Client: The target is the ribosomal silencing factor RsfS from Candidatus Cloacimonadota: MEPKLEEKVASIINWMKEKKAENIVSINVAGKSDYTDYLIICSGSGELHNRAIADNIKDKAEEHDFGKYAVEGYDNGVWILMDFIDIIVHIFTEEKRKYYEIEDIWNINSKRFSEKKEENGQR

The starting minibinder is: DTKEIFRELMKILPALMAARKKIIEALKEMAEEGDEEIEKLIEKVEKAYNSIKKPLVKIMTKVMNLDQ

This is the structural model for those sequences.
Amino acid sequence: MEPKLEEKVASIINWMKEKKAENIVSINVAGKSDYTDYLIICSGSGELHNRAIADNIKDKAEEHDFGKYAVEGYDNGVWILMDFIDIIVHIFTEEKRKYYEIEDIWNINSKRFSEKKEENGQR
Amino acid sequence: DTKEIFRELMKILPALMAARKKIIEALKEMAEEGDEEIEKLIEKVEKAYNSIKKPLVKIMTKVMNLDQ
Repeated sequence: MEPKLEEKVASIINWMKEKKAENIVSINVAGKSDYTDYLIICSGSGELHNRAIADNIKDKAEEHDFGKYAVEGYDNGVWILMDFIDIIVHIFTEEKRKYYEIEDIWNINSKRFSEKKEENGQR
Repeated sequence: DTKEIFRELMKILPALMAARKKIIEALKEMAEEGDEEIEKLIEKVEKAYNSIKKPLVKIMTKVMNLDQ
């Protein structure tokens, strides 16, 4: 049985966390389109980190039978797009994400999942 | 303004994906037992989708490079 959309979203978020992706946000755009779509946005510390996040998502999605997917921008690394049909994953460097104000584009039904870093980490 | 161009193009991606998905679902609802013609139409929709998505992403990447 194919996993439900919400379960797929939760899985992708967990796989992002496994690779210490920062500022993970999901945006449900269902009310804007005739179709249910989720956007999941996260950031790594740079191009190499972004590619590692994408690699984990890819490997885990294949292991969990998420079906067909496509990846754009992997070699670039500054912005990687992963197309899971009913979910779009955006992995941006933080600098470009802030510059384009990506989350503000849709600014509806967003949920944030990784604001908190180590509480006892360095200041 | 290249920042606004990038932001406007970004809005197109989820709409394009939604359109692709809706068209394919409609085609599948039309399909009867082993309808090869419908399967070929679905393939054409996927190809058309990718023929738009890939250049769109390339344009957006170029815009992003200009902003630095």

Consultant: All structures and binding effects discussed here are computed predictions, not laboratory measurements.

Client: What do phenylalanine 6 to leucine and lysine 21 to glutamine do, both in the binder's first helix?

Consultant: The modelled interface deteriorates sharply. Leu6 keeps the target's Trp79 and Tyr100 but no longer reaches Phe92. Gln21 trades a salt bridge with the target's Asp86 for a hydrogen bond to the Tyr35 backbone, and the binder shifts. The smaller Leu6 may underfill an aromatic patch, though either swap could be responsible.

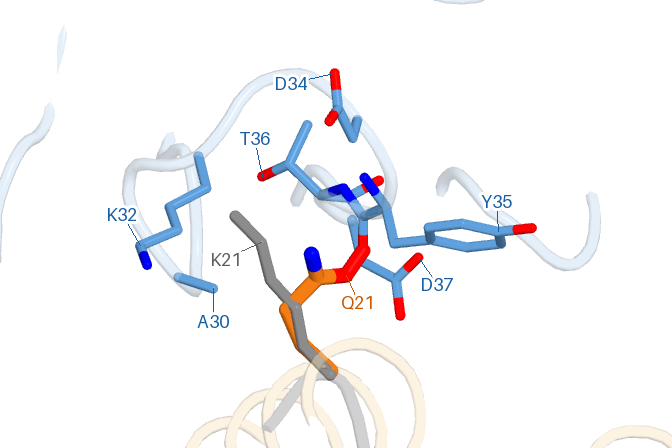
Lysine 21 to glutamine near the target's Tyr35, old binder overlaid on the new pose, with old side chains gray, new ones orange and target residues blue. The close-ups each come from a single predicted structure, whose polar contacts are dashed; some don't hold up in repeat predictions, and the text doesn't count them.

Client: And lysine 11 to glutamate with proline 14 to lysine, in the same helix?

Consultant: That pair is predicted to boost binding and becomes the running best. Pro14 touched only the target's Trp106, whereas Lys14 adds Tyr35 and hydrogen-bonds to the Ile105 backbone. Glu11 largely gives up its predecessor's contact with Ile105. Removing a mid-helix proline may also steady the binder.

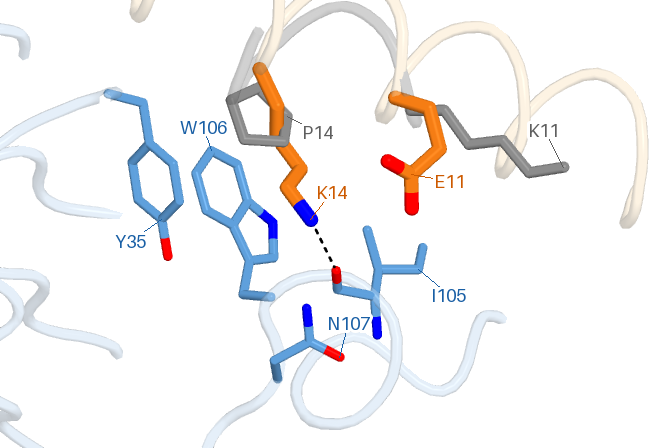
Proline 14 to lysine and lysine 11 to glutamate near the target's Tyr35, Ile105 and Trp106, old binder overlaid on the new pose.

Client: What about alanine 18 to proline, plus lysine 53 to arginine in the second helix?

Consultant: The calculation disfavors them. Arg53 retains the salt bridge to the target's Asp83 and adds one to Glu72, but Pro18 loses alanine's contacts with the target's Asp34 and Tyr35 loop. Proline interrupts helical hydrogen bonding, making it the likelier culprit.

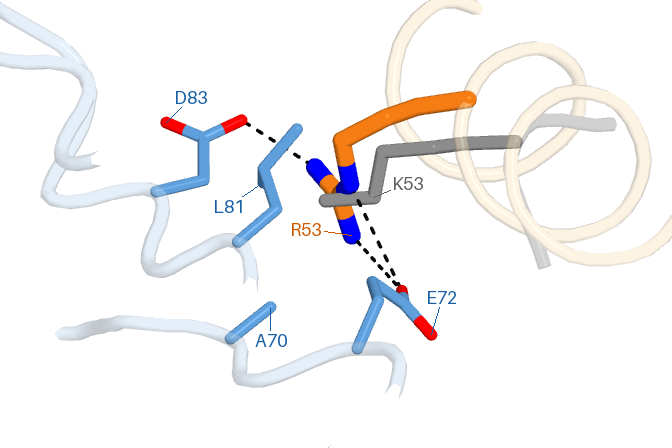
Lysine 53 to arginine beside the target's Glu72 and Asp83.

Client: Suppose we swap methionine 10 to glutamate and glutamate 11 to isoleucine?

Consultant: Predicted binding diminishes. Met10 lay against the target's Trp79, Ile105 and Trp106; Glu10 hydrogen-bonds to Trp106 but loses Trp79, and Ile11 makes no lasting contact. A charge probably fits poorly among these hydrophobic side chains.

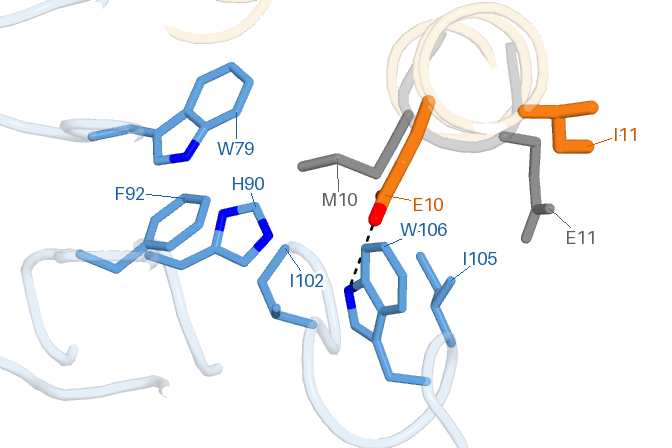
Methionine 10 to glutamate and glutamate 11 to isoleucine near the target's Trp79, Ile105 and Trp106.

Client: How do arginine 7 to serine and methionine 64 to lysine fare, one in each helix?

Consultant: They are strongly disfavored by the calculation. Ser7 loses arginine's salt bridges to the target's Glu101 and Asp104, along with its backbone bonds. Met64 nestled against the target's Val78, Trp79, Lys96 and Tyr100, while Lys64 manages only a backbone hydrogen bond with Tyr100. Losing that hydrophobic packing is a plausible cost.

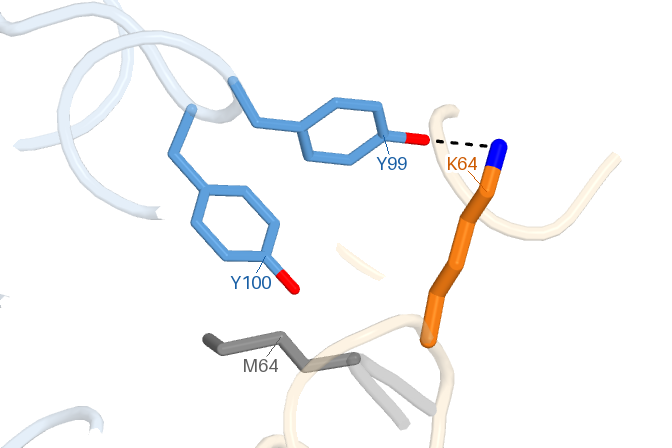
Methionine 64 to lysine near the target's Tyr99 and Tyr100, old binder overlaid on the new pose.

Client: What happens with arginine 20 to alanine and lysine 53 to glutamate?

Consultant: The modelled interface deteriorates severely, and the binder cannot be placed reliably, so its new contacts are unknown. Both original residues formed salt bridges with the target's Asp83. Presumably, removing one positive charge and reversing the other leaves that acidic patch repelling the binder.

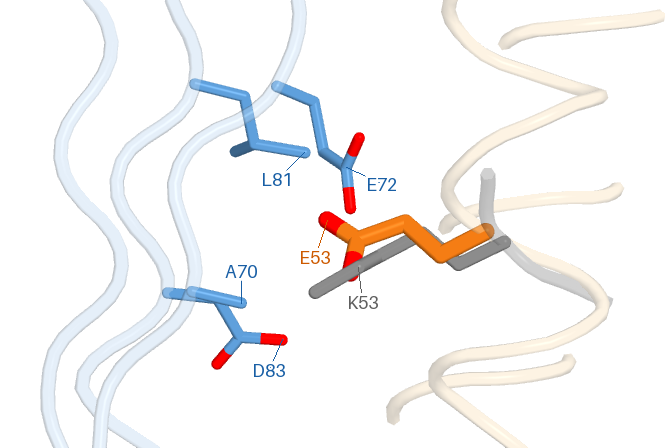
Lysine 53 to glutamate near the target's Glu72 and Asp83, with the variant overlaid on the earlier design's pose.

Client: And lysine 53 to glycine alongside lysine 54 to arginine?

Consultant: Predicted binding diminishes steeply. Gly53 has no side chain to reach the target's Glu72 or Asp83, and Arg54 only grazes Glu72, where lysine had rested. A charge next door apparently cannot substitute, and glycine may also loosen the helix.

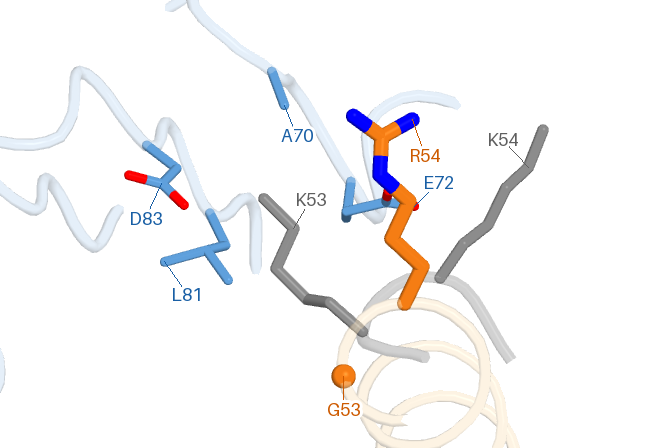
Lysine 53 to glycine and lysine 54 to arginine near the target's Glu72 and Asp83.

Client: What comes of methionine 10 to lysine with lysine 14 to methionine?

Consultant: The calculation disfavors this exchange. Lys10 bonds to the target's Ile105 backbone but loses Trp79, while Met14 keeps the target's Tyr35 and Trp106 without lysine's hydrogen bond. Both charges have now fared poorly at binder position 10, suggesting a hydrophobic preference.

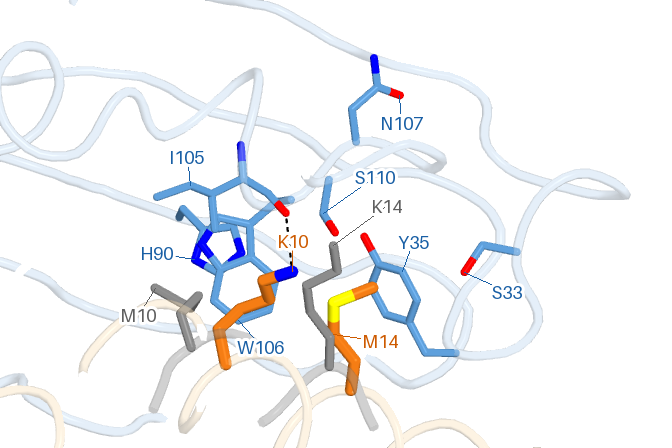
Methionine 10 to lysine and lysine 14 to methionine near the target's Tyr35, Ile105 and Trp106.

Client: How about arginine 7 to lysine and leucine 13 to proline?

Consultant: The modelled interface deteriorates greatly. Lys7 preserves the salt bridge with the target's Glu101 but loses Asp104 and the backbone bonds. Pro13 drops leucine's contact with the target's Trp79, and may distort the first helix in the middle of its binding face.

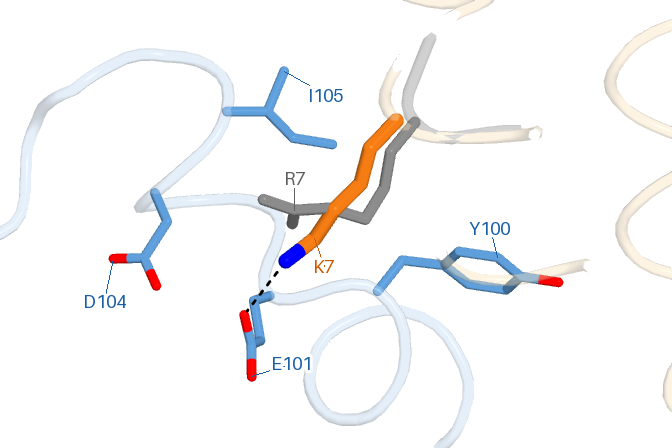
Arginine 7 to lysine near the target's Glu101, Asp104 and Ile105.

Client: What if we swap leucine 13 to valine and methionine 17 to phenylalanine?

Consultant: Predicted binding is essentially unchanged, so the running best stands. Val13 falls short of the target's Trp79. Phe17 keeps methionine's contacts with the target's Tyr35, Leu81, Ile88 and Trp106 and adds Asp83. A loss and a gain may cancel, or both may be minor.

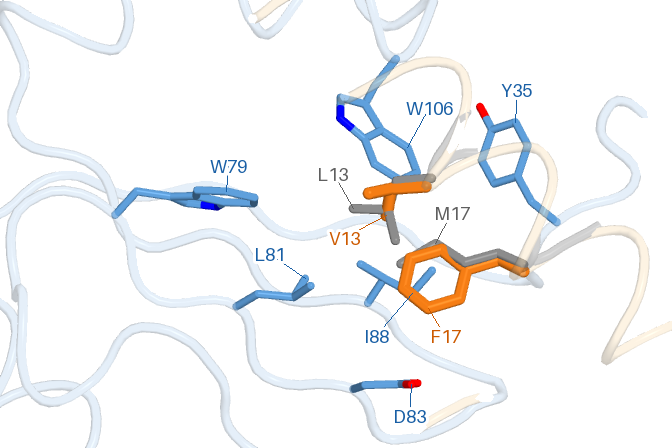
Methionine 17 to phenylalanine and leucine 13 to valine near the target's Trp79, Leu81 and Ile88.

Client: And alanine 18 to glycine with tyrosine 49 to phenylalanine, in the second helix?

Consultant: The calculation is indifferent, and neither is kept. Gly18 only skims the target's Asp34 and Tyr35. Phe49, lacking a hydroxyl, loses tyrosine's hydrogen bond to the target's Asp83. These contacts seem dispensable, perhaps because the binder's Arg20 and Lys53 already serve Asp83.

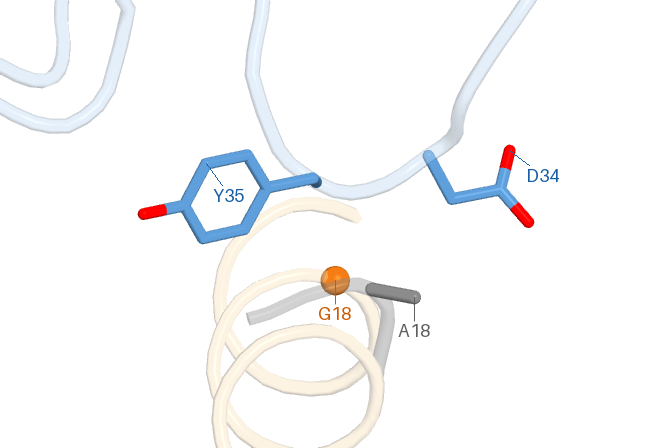
Alanine 18 to glycine beside the target's Asp34 and Tyr35.

Client: What do arginine 7 to alanine and lysine 54 to glutamine bring?

Consultant: The modelled interface holds level, leaving the running best in place. Ala7 sheds arginine's bonds to the target's Tyr100, Glu101 and Asp104, and Gln54 scarcely reaches its Glu72. So Arg7 looks replaceable despite its many contacts, which points toward Lys64 and Pro13 in the earlier rounds that changed it.

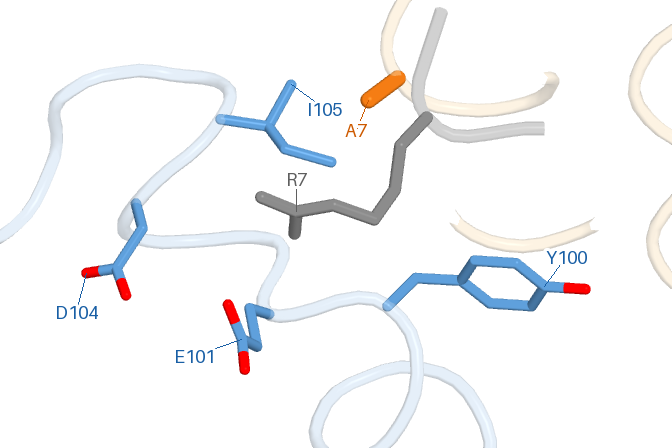
Arginine 7 to alanine near the target's Tyr100, Glu101 and Asp104.

Client: How does leucine 13 to tryptophan do with aspartate 67 to valine, at the second helix's end?

Consultant: The pair is predicted to diminish binding substantially. Trp13 extends from the target's Trp79 to Leu81, His90 and Trp106, but the binder's Met17 loses Leu81. Val67 forfeits aspartate's hydrogen bond to the target's Tyr100, gaining a backbone bond with Lys96. Crowding or the lost Tyr100 bond could outweigh the added contacts.

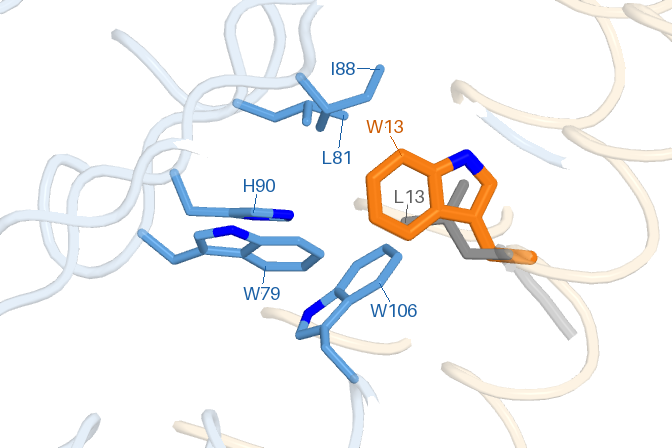
Leucine 13 to tryptophan among the target's Trp79, Leu81, His90 and Trp106.

Client: What about alanine 18 to aspartate and lysine 21 to histidine?

Consultant: They make no appreciable difference to predicted binding and are set aside. Asp18 retains just a faint contact with the target's Tyr35. His21 leans on that tyrosine, giving up lysine's salt bridge with the target's Asp37. This loop edge seems tolerant, which casts more suspicion on Leu6 in the first round.

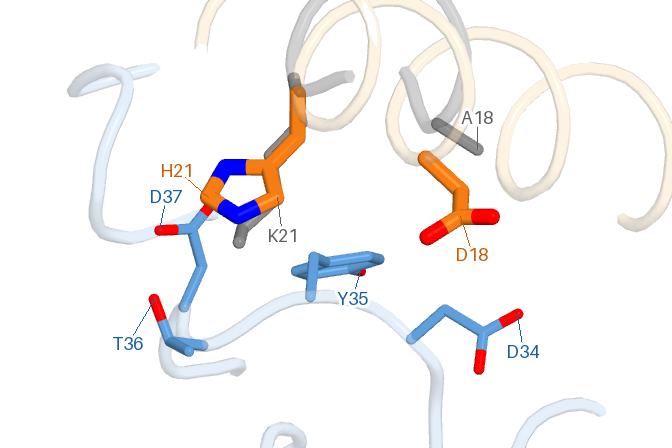
Lysine 21 to histidine and alanine 18 to aspartate beside the target's Tyr35 and Asp37.

Client: And glutamate 11 to valine with lysine 53 to phenylalanine?

Consultant: The calculation heavily disfavors them. Val11, like glutamate, hardly meets the target's Ile105. Phe53 settles on the target's Leu81, abandoning Glu72 and Asp83, and the binder's Arg20 and Tyr49 lose their bonds to Asp83 too. Hydrophobic contact apparently cannot replace the positive charge here.

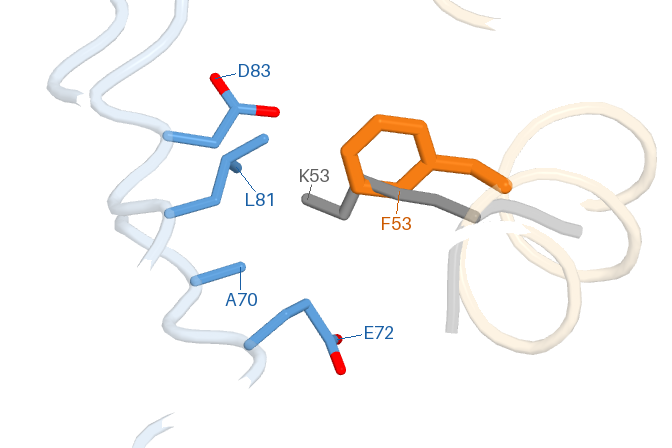
Lysine 53 to phenylalanine near the target's Glu72, Leu81 and Asp83.

Client: What follows from methionine 64 to alanine and aspartate 67 to glutamine?

Consultant: A large deterioration of the modelled interface. Ala64 keeps the target's Tyr100 and a backbone bond with Lys96 but cannot reach Val78 or Trp79. Gln67 loses aspartate's contacts with the target's Tyr99 and Tyr100. This helix end probably acts as an anchor, though the two contributions cannot be separated.

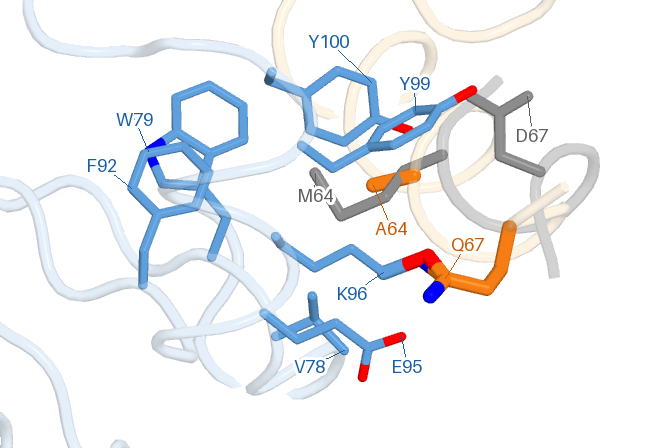
Methionine 64 to alanine and aspartate 67 to glutamine near the target's Val78, Trp79 and Tyr100.

Client: How do phenylalanine 6 to asparagine and arginine 20 to lysine compare?

Consultant: They are disfavored by the calculation. Asn6 hydrogen-bonds to the target's Tyr100 but loses Trp79 and Phe92. Lys20, though still positive, misses the salt bridge with the target's Asp83. Both the aromatic ring and arginine's reach may matter.

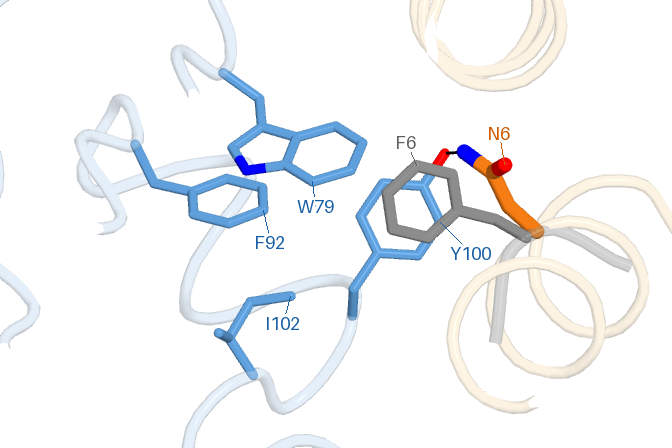
Phenylalanine 6 to asparagine near the target's Trp79, Phe92 and Tyr100.

Client: And lysine 14 to isoleucine with glutamate 25 to lysine, further along that helix?

Consultant: Predicted binding stays about level, and the running best is retained. Ile14 still rests on the target's Tyr35 and Trp106 without bonding to Ile105, and binder position 25 stays clear of the target either way. The earlier gain may therefore owe more to packing or proline removal than to lysine's hydrogen bond.

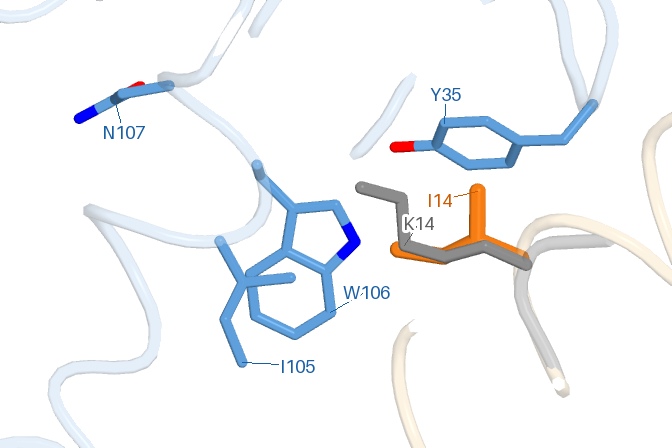
Lysine 14 to isoleucine near the target's Tyr35, Ile105 and Trp106.

Client: What about methionine 17 to phenylalanine with proline 55 to isoleucine, in the second helix?

Consultant: The modelled interface improves, making this the running best. Phe17 keeps the target's Tyr35, Leu81 and Ile88, exchanging Trp106 for Asp83. Neither Pro55 nor Ile55 has a lasting target contact, so contacts alone don't explain the gain. Removing proline may regularize the helix, or Phe17 may help when Leu13 is retained.

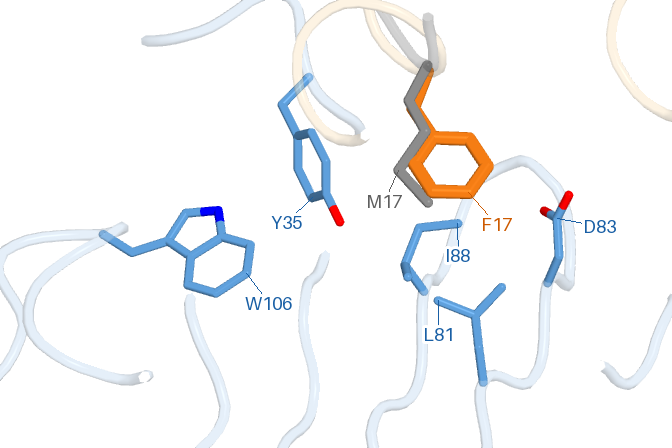
Methionine 17 to phenylalanine among the target's Tyr35, Leu81, Asp83 and Ile88.

Client: Which design comes out best overall?

Consultant: That one, carrying Glu11, Lys14, Phe17 and Ile55. The calculation favors it over the start and models its interface confidently. Its sequence is: DTKEIFRELMEILKALFAARKKIIEALKEMAEEGDEEIEKLIEKVEKAYNSIKKILVKIMTKVMNLDQ

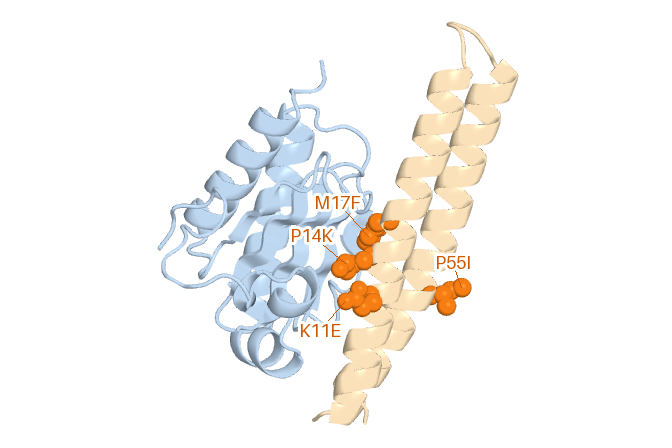
The final complex, target pale blue and binder pale orange, with side chains that differ from the start as orange spheres.

Client: So what does this target want from a binder?

Consultant: The predictions favor hydrophobic side chains over the target's Trp79 and its neighbours: an aromatic ring at binder position 6, and methionines at 10 and 64. They also favor phenylalanine or methionine at 17 against the target's Leu81 and Ile88, and lysine or isoleucine at 14 against its Tyr35 and Trp106. For polar contacts, they favor the binder's Lys53 and Arg20 facing the target's Asp83, and Asp67 bonding to its Tyr100. Binder positions 7, 18, 21, 49 and 54 tolerate some substitutions.

Because swaps came in pairs, individual assignments remain inferences. Still, the predictions argue against prolines within the helices, charges at 10 or 64, smaller side chains at 6 or 64, tryptophan at 13, and losing the positive charge at 53.